The target was ferrous iron transport protein A from Neobittarella massiliensis, in a sequence that may represent one domain of the protein. The site was a surface of loops bordered by short stretches of strand and helix, and the binder was an antibody Fv.

Target sequence: MRAKELPARTLRDLRPGQSGRVGEVGGSGPLRTRLLELGLTPGVRVLVKKVAPFGDPIEISLRGYVLSLRKSQAQEITLAGR

Starting Fv, numbered sequentially along each chain: VH: QVQLQESGPGLVKPSETLSLTCTVSGGSISSSGVYWGWIRQPPGKGLEWIGSIDYDGTAYYNPSLKSRVTISVDTSKNQFSLKMNSMTAADTAVYYCARQRVVPVPGGRGGRTSGFDYWGQGTLVTVSS VL: QSALTQPPSVSGAPGQRVAISCTGSSAFAGEPFYVHWYQQLPRTAPKLLIYGNSNRASGVPDRFSGSQSGTSASLVITGLQPEDEADYFCQSADPSQQVLVFGTGTKVTVL

In silico complex, binder last:
Amino acid sequence: MRAKELPARTLRDLRPGQSGRVGEVGGSGPLRTRLLELGLTPGVRVLVKKVAPFGDPIEISLRGYVLSLRKSQAQEITLAGR
Amino acid sequence: QVQLQESGPGLVKPSETLSLTCTVSGGSISSSGVYWGWIRQPPGKGLEWIGSIDYDGTAYYNPSLKSRVTISVDTSKNQFSLKMNSMTAADTAVYYCARQRVVPVPGGRGGRTSGFDYWGQGTLVTVSS
Amino acid sequence: QSALTQPPSVSGAPGQRVAISCTGSSAFAGEPFYVHWYQQLPRTAPKLLIYGNSNRASGVPDRFSGSQSGTSASLVITGLQPEDEADYFCQSADPSQQVLVFGTGTKVTVL
């Protein structure tokens, strides 16, 4: 058992029905800009609603709307403390 | 304990539309974390995924079939359905409905995967004049 | 082109070990490769054996095991029994092409 894999560290680690607050938004310049434009900004609460049948993307709810986020995008978004 | 049963005609004429229904019992079609899928198998051949739908109506289709396939759900009847237009002899197959669960991969970092854990018995659909 | 290739057949005597490979095309490279395995007895629906590479479904005997490395996966049957004579399919997903893919299938014959 690996301790690093127990707690959720990024949006990628949230399961359907779980929520968390956005901490830091990483990634390359264009990727980071796109994520911020989608409303994934520090402090926003995100709920993971479901996962596509392929295991990716995930459907998330934030700011009163719903969008799809790929696993590669979600891993660039850390979770803040409660 | 979940059971799935296909129903519909076993014979379809060329160019006509196939219509099949899957009835779910022993559980609710309105379950979160699952998709309801259609898979087909030509006689003596392999399996082909047709599409999957969740209870809110969000559907995904095999790109090779997408132009002529529609999957729908009727939560009041605990059923989901397949329509496939423009049938040809190449579409002769056993058609299965199945439940697809999306689960985390044990030991993976946020990895998710999905498999078909319950299947109907299948129904043979023959396309012939 | 997302494809999963399996040997058409394998055989073994009762008590022997057989292995079935499932090799993904290059479309599966670059992401974790997760494979499910199904057993299909003659004239029956497929049954889930292994999910997520190595996890046995409920009620599946421990003589069935799965493993994965790179874009290849393997189903191993130890202590082969007559009732294991069936077709076996692997299955995976290509999220970028939004498709679920079944392997070409392997017939296991018990001698």

All structures and outcomes below were computed, not measured, and real binding may differ.

At the start, target Lys50 formed salt bridges with heavy-chain Asp54 and Asp56 and a hydrogen bond with heavy-chain Thr58. The target's Val51 to Phe54 stretch lay against heavy-chain Tyr35, Trp49 and Tyr60, and light-chain CDR3 also enclosed Phe54. Each candidate was made from, and compared with, the best design so far, called the incumbent.

The first candidate carried heavy-chain Y35F, in CDR1, and its predicted affinity was lower. Tyr35 had hydrogen-bonded to the backbone of target Val51 while resting against Ala52 and Pro53. With phenylalanine, the complex could not be modelled reliably. The two side chains differ only by a hydroxyl, which suggested that this hydrogen bond helped position the Fv. Tyrosine stayed.

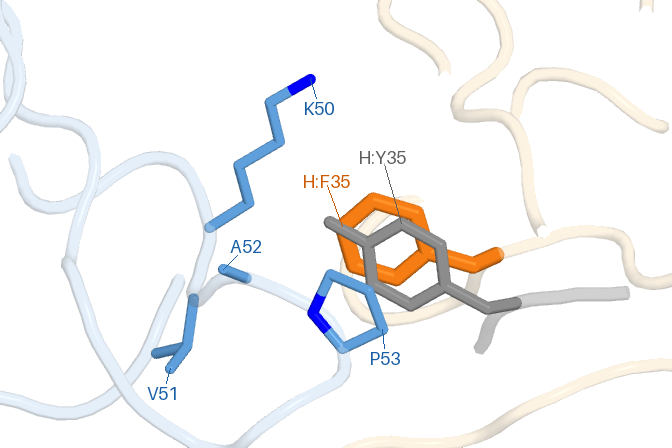
Heavy-chain Y35F beside target Lys50 to Pro53, with the old side chain gray, the new one orange and target residues blue. Dashes in these pictures mark polar contacts in a single prediction; the discussion ignores those that don't recur across predictions.

Heavy-chain R101E and G111P, both in CDR3, were together predicted to boost binding. Neither original residue had held a steady contact. Glu101 now formed a salt bridge with target Arg2, while Pro111 lay against target Leu14 and Arg15 and hydrogen-bonded through its backbone to Lys71. Nearby, heavy-chain Val102 gained contact with target Pro16, Thr113 replaced Ser114 in bonding to the target Pro53 backbone, and Arg112 lost some contacts. Better charge matching and a stiffer loop could both have contributed. The pair entered the incumbent.

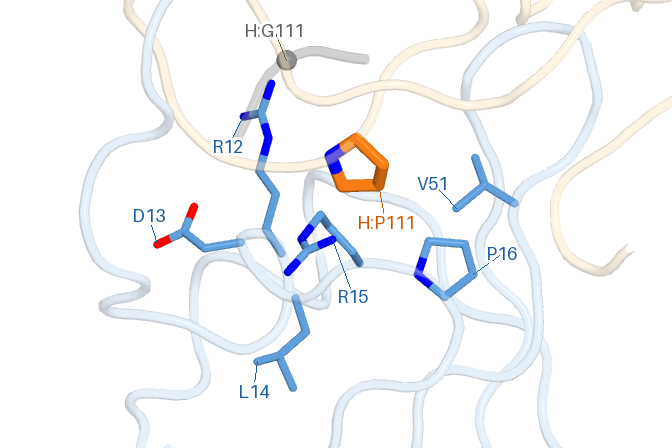
Heavy-chain G111P near target Arg12 to Pro16 and Val51, with the old binder overlaid on the new pose.

With heavy-chain Y35W, predicted affinity was higher. Tryptophan preserved the hydrogen bond to the target Val51 backbone and the packing on Val51 to Pro53, and also reached Lys50. Its indole, unlike phenylalanine, can donate a hydrogen bond, and it offers more surface than tyrosine, which plausibly explained the ranking of all three. Trp35 was carried forward.

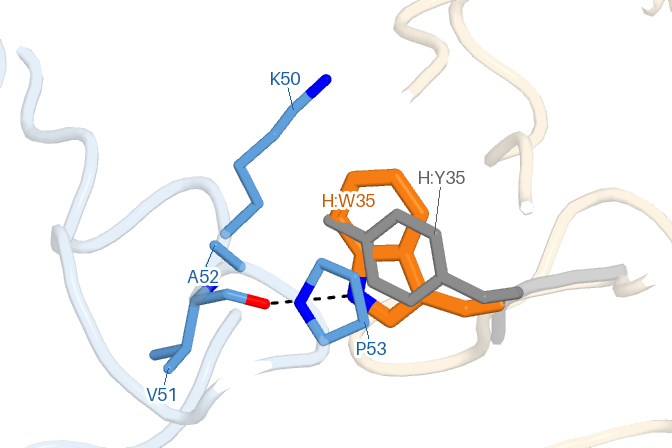
Heavy-chain Y35W against target Lys50, Val51, Ala52 and Pro53.

Heavy-chain P104T, in CDR3, left predicted binding about the same. Proline had touched target Glu5 and Arg15, whereas threonine touched only Arg15, and small shifts occurred elsewhere in the loop. The proline ring appeared dispensable, but the incumbent stood.

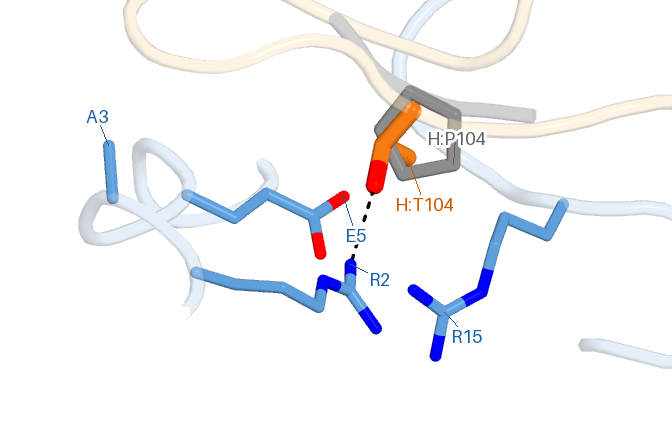
Heavy-chain P104T near target Arg2, Ala3, Glu5 and Arg15.

The candidate combining heavy-chain Q100R and G108R, both in CDR3, was far less likely to bind, by the model. Arg100 hydrogen-bonded to the backbone of target Pro53, which glutamine had only grazed. However, the backbone hydrogen bond between Gly108 and target Leu6 disappeared, and Arg108 found no stable partner. Lost glycine flexibility or extra positive charge facing a basic surface might have been responsible. Neither change was kept.

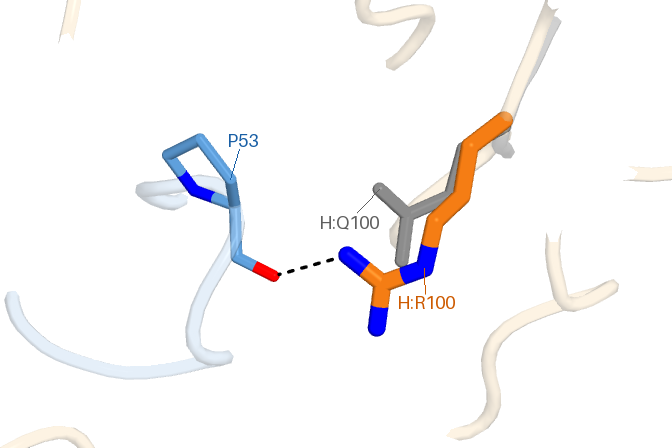
Heavy-chain Q100R beside target Pro53.

For heavy-chain P104K, the predicted effect was neutral. Lysine retained proline's contacts with target Glu5 and Arg15 and added hydrogen bonds to the backbone of Leu6 and Asp13. Those bonds may only have repaid the cost of immobilizing and desolvating a long, charged side chain. Pro104 remained.

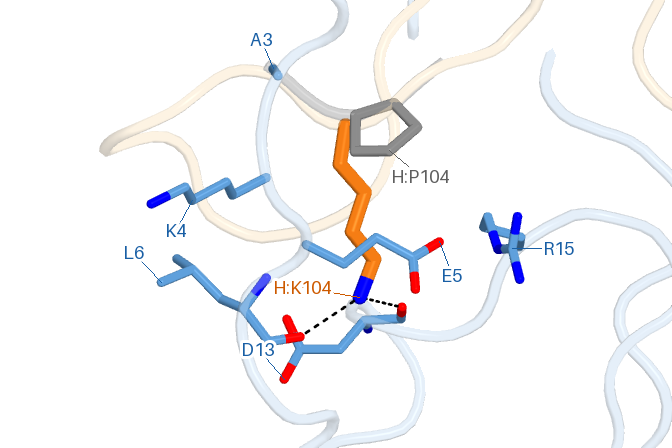
Heavy-chain P104K among target Ala3 to Leu6, Asp13 and Arg15.

Heavy-chain W35Y with the CDR3 change P106G was expected to hurt binding. Tyrosine kept the bond to the target Val51 backbone but lost contact with Lys50. Glycine gave up proline's packing on target Ala3 and merely brushed Leu6. New hydrogen bonds elsewhere, including one from light-chain Tyr51 to the target Arg2 backbone, did not compensate. Undoing Y35W could itself account for a decline, so the role of Pro106 stayed unclear. The incumbent was retained.

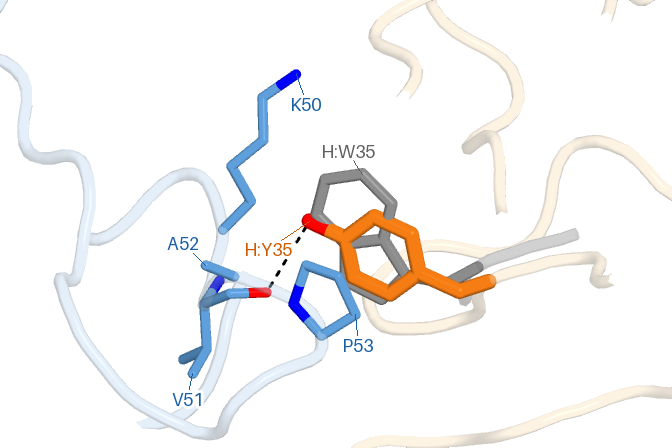
Heavy-chain W35Y beside target Lys50 to Pro53.

Heavy-chain T58L, in CDR2, was predicted to diminish binding. Threonine had hydrogen-bonded to target Lys50, which leucine scarcely reached, and heavy-chain Trp35 also lost its contact with that lysine. A hydrocarbon side chain cannot accept a hydrogen bond from an ammonium group, so the change probably left Lys50 less well accommodated. Thr58 was kept.

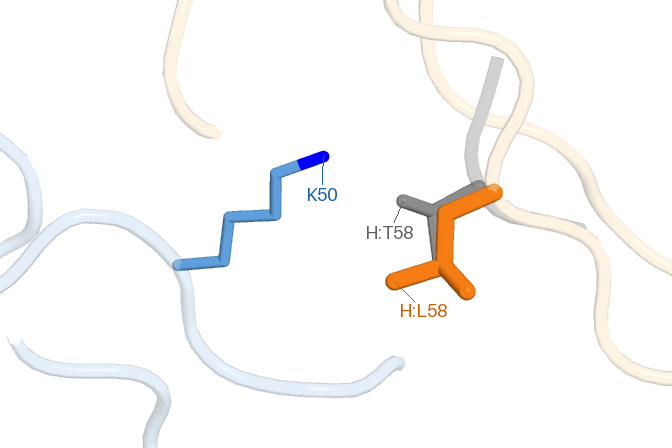
Heavy-chain T58L next to target Lys50.

When heavy-chain W35Y was paired with P111G, predicted affinity was much lower. Tyr35 still bonded to the target Val51 backbone but no longer packed against Lys50 or Val51. Gly111 made a backbone hydrogen bond to target Lys71 but lacked proline's contacts with Leu14, Arg15 and Pro16. The drop exceeded that of the other W35Y pair, hinting that a side chain at 111 mattered too. Both reversions were discarded.

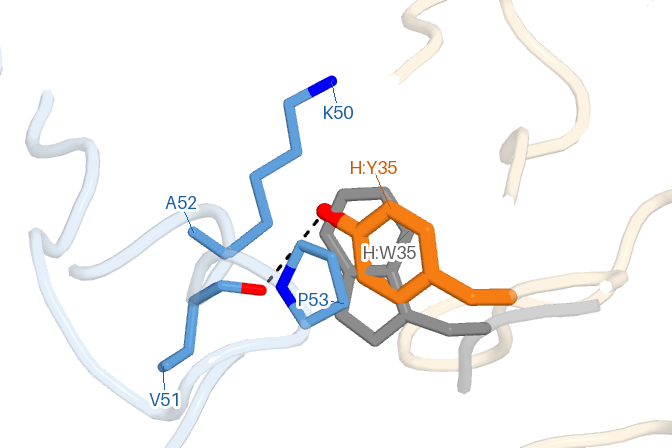
Heavy-chain W35Y facing target Lys50, Val51, Ala52 and Pro53.

The predicted effect of heavy-chain S32I, in CDR1, was positive. Serine had sat at the fringe of target Pro16, Gly17 and Lys49, whereas isoleucine settled against Pro16. A branched hydrocarbon suits the nonpolar proline ring, and covering that ring was the likely source of the gain. This candidate became the incumbent.

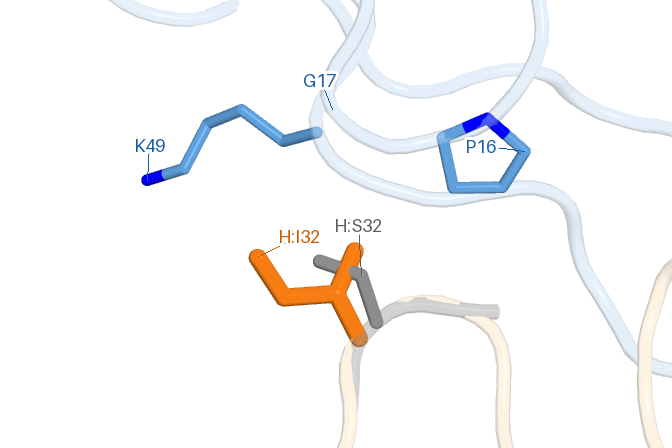
Heavy-chain S32I near target Pro16, Gly17 and Lys49.

At the neighboring position, heavy-chain G33R made the Fv less likely to bind, by the model. Glycine had hardly touched target Pro16. Arginine packed against Arg15 and Pro16 and hydrogen-bonded to the Pro16 backbone, but it brought its charge close to that of Arg15, and heavy-chain Ile32 lost its hold on Pro16. These costs seemed to outweigh the added contacts, and Gly33 stayed.

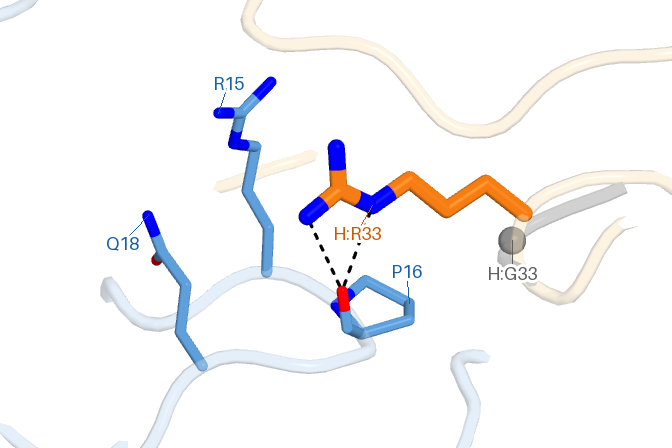
Heavy-chain G33R beside target Arg15, Pro16 and Gln18.

Heavy-chain P111L with R112E produced no clear shift in predicted affinity. Leucine touched only target Arg15, where proline had spanned Asp13 to Arg15. Meanwhile Glu112 formed a salt bridge with target Lys71, replacing an arginine that had sat near the like charges of Arg12 and Lys71. Improved electrostatics may have offset reduced packing, although neither change was tested alone. The incumbent held.

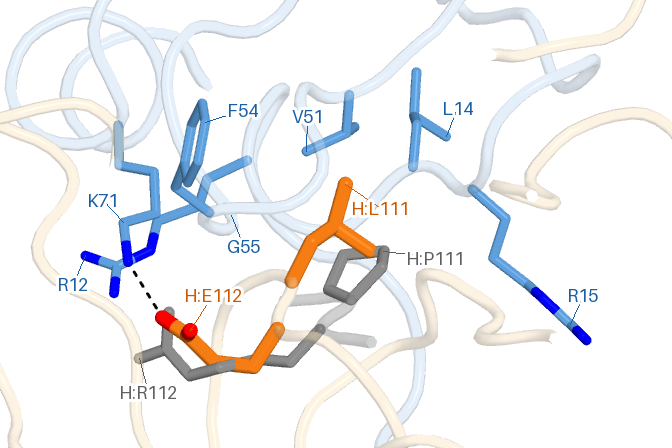
Heavy-chain P111L and R112E among target Arg12, Leu14, Arg15, Val51, Phe54 and Lys71.

Heavy-chain G110L, in CDR3, together with light-chain N55W, in CDR2, was expected neither to help nor to hurt. Leu110 lay against target Arg12, where glycine had only skimmed Asp13, but heavy-chain Pro111 lost contact with target Leu14. Light-chain position 55 had no lasting target contact with either side chain. The added bulk seemed mainly to trade one contact for another, and it was not adopted.

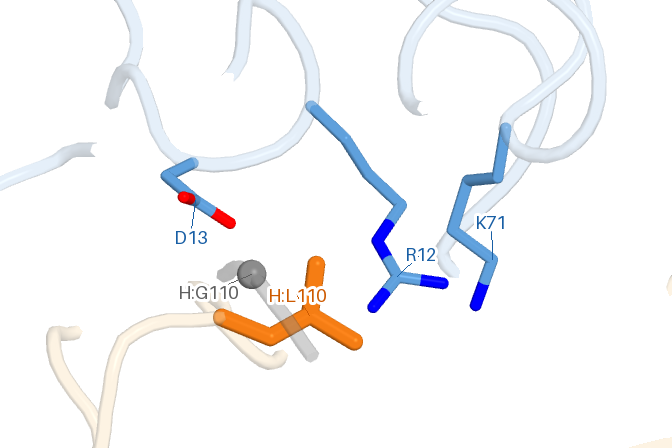
Heavy-chain G110L near target Arg12, Asp13 and Lys71.

Heavy-chain D56S and Y60I, both in CDR2, were predicted to diminish binding sharply. Serine reduced a salt bridge with target Lys50 to a hydrogen bond. Isoleucine still touched target Pro53 and Phe54 but lost tyrosine's contact with Ala52. A new salt bridge between light-chain Glu31 and target Lys71 did not make up the difference. The lost charge, the lost aromatic surface or both may have been to blame, and the pair was dropped.

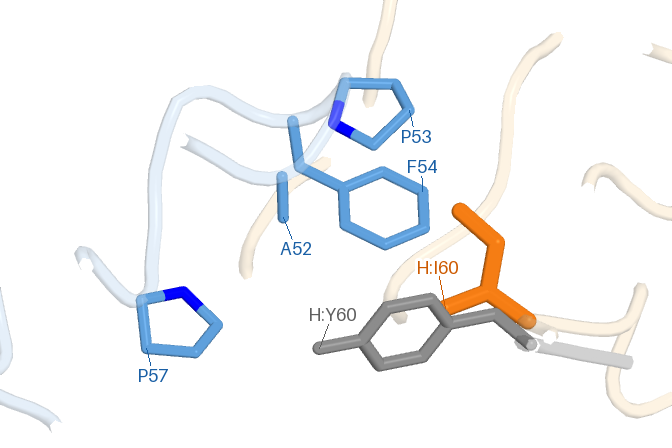
Heavy-chain Y60I against target Ala52, Pro53, Phe54 and Pro57.

Heavy-chain P104T, now in the Ile32 background, again left predicted affinity essentially unchanged. This time threonine kept contact with target Glu5 and gave up Arg15, suggesting that neither contact was critical alone. Proline was retained.

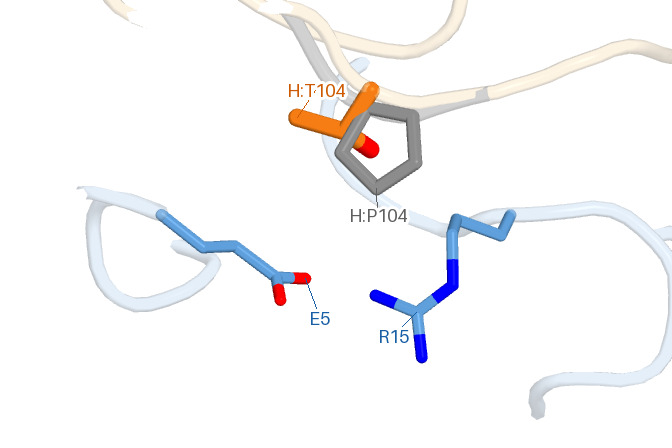
Heavy-chain P104T with target Glu5 and Arg15.

With heavy-chain W35F and the CDR3 change R109Y, the predicted effect was strongly negative. Trp35 had packed on target Lys50, Ala52 and Pro53 and bonded to the Val51 backbone, while Arg109 had only marginal contact with target Asp13. The candidate gave no trustworthy pose, so its contacts could not be read. The resemblance to Y35F pointed toward the missing hydrogen-bond donor, though Tyr109 might also have contributed. The incumbent was unchanged.

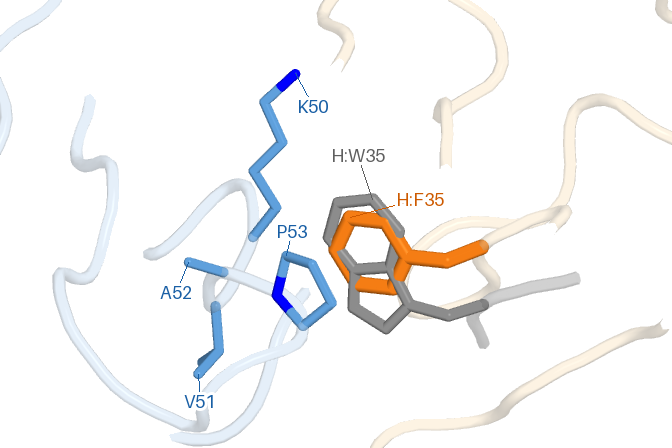
Heavy-chain W35F beside target Lys50 to Pro53.

The best design overall thus carried heavy-chain S32I, Y35W, R101E and G111P. Its predicted binding was far better than that of the starting Fv, and its interface was modelled with confidence, although the Glu101 salt bridge was no longer among its contacts.

Final Fv: VH: QVQLQESGPGLVKPSETLSLTCTVSGGSISSIGVWWGWIRQPPGKGLEWIGSIDYDGTAYYNPSLKSRVTISVDTSKNQFSLKMNSMTAADTAVYYCARQEVVPVPGGRGPRTSGFDYWGQGTLVTVSS VL: QSALTQPPSVSGAPGQRVAISCTGSSAFAGEPFYVHWYQQLPRTAPKLLIYGNSNRASGVPDRFSGSQSGTSASLVITGLQPEDEADYFCQSADPSQQVLVFGTGTKVTVL

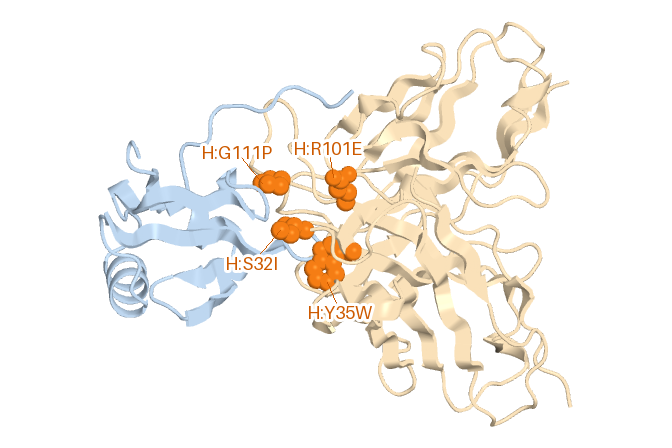
The whole final complex, with the target pale blue, the binder pale orange and side chains that differ from the start as orange spheres.

The predictions favored a binder built around target Lys50 to Phe54. Heavy-chain position 35 did best with a large aromatic able to donate a hydrogen bond to the Val51 backbone, tryptophan ahead of tyrosine. Target Lys50 was well served by acidic residues at heavy-chain 54 and 56 and a hydroxyl at 58. Target Ala52 to Phe54 sat against heavy-chain Tyr60, with heavy-chain Trp49 and light-chain CDR3 completing the enclosure of Phe54. Alongside this core, the predictions favored a nonpolar side chain at heavy-chain 32 to cover target Pro16 and, less certainly, proline at 111 against Asp13 to Arg15, while 104 tolerated proline, threonine or lysine. They argued against phenylalanine at heavy-chain 35, against stripping Lys50 of its polar partners, and against arginine at heavy-chain 33 or at 100 and 108 together.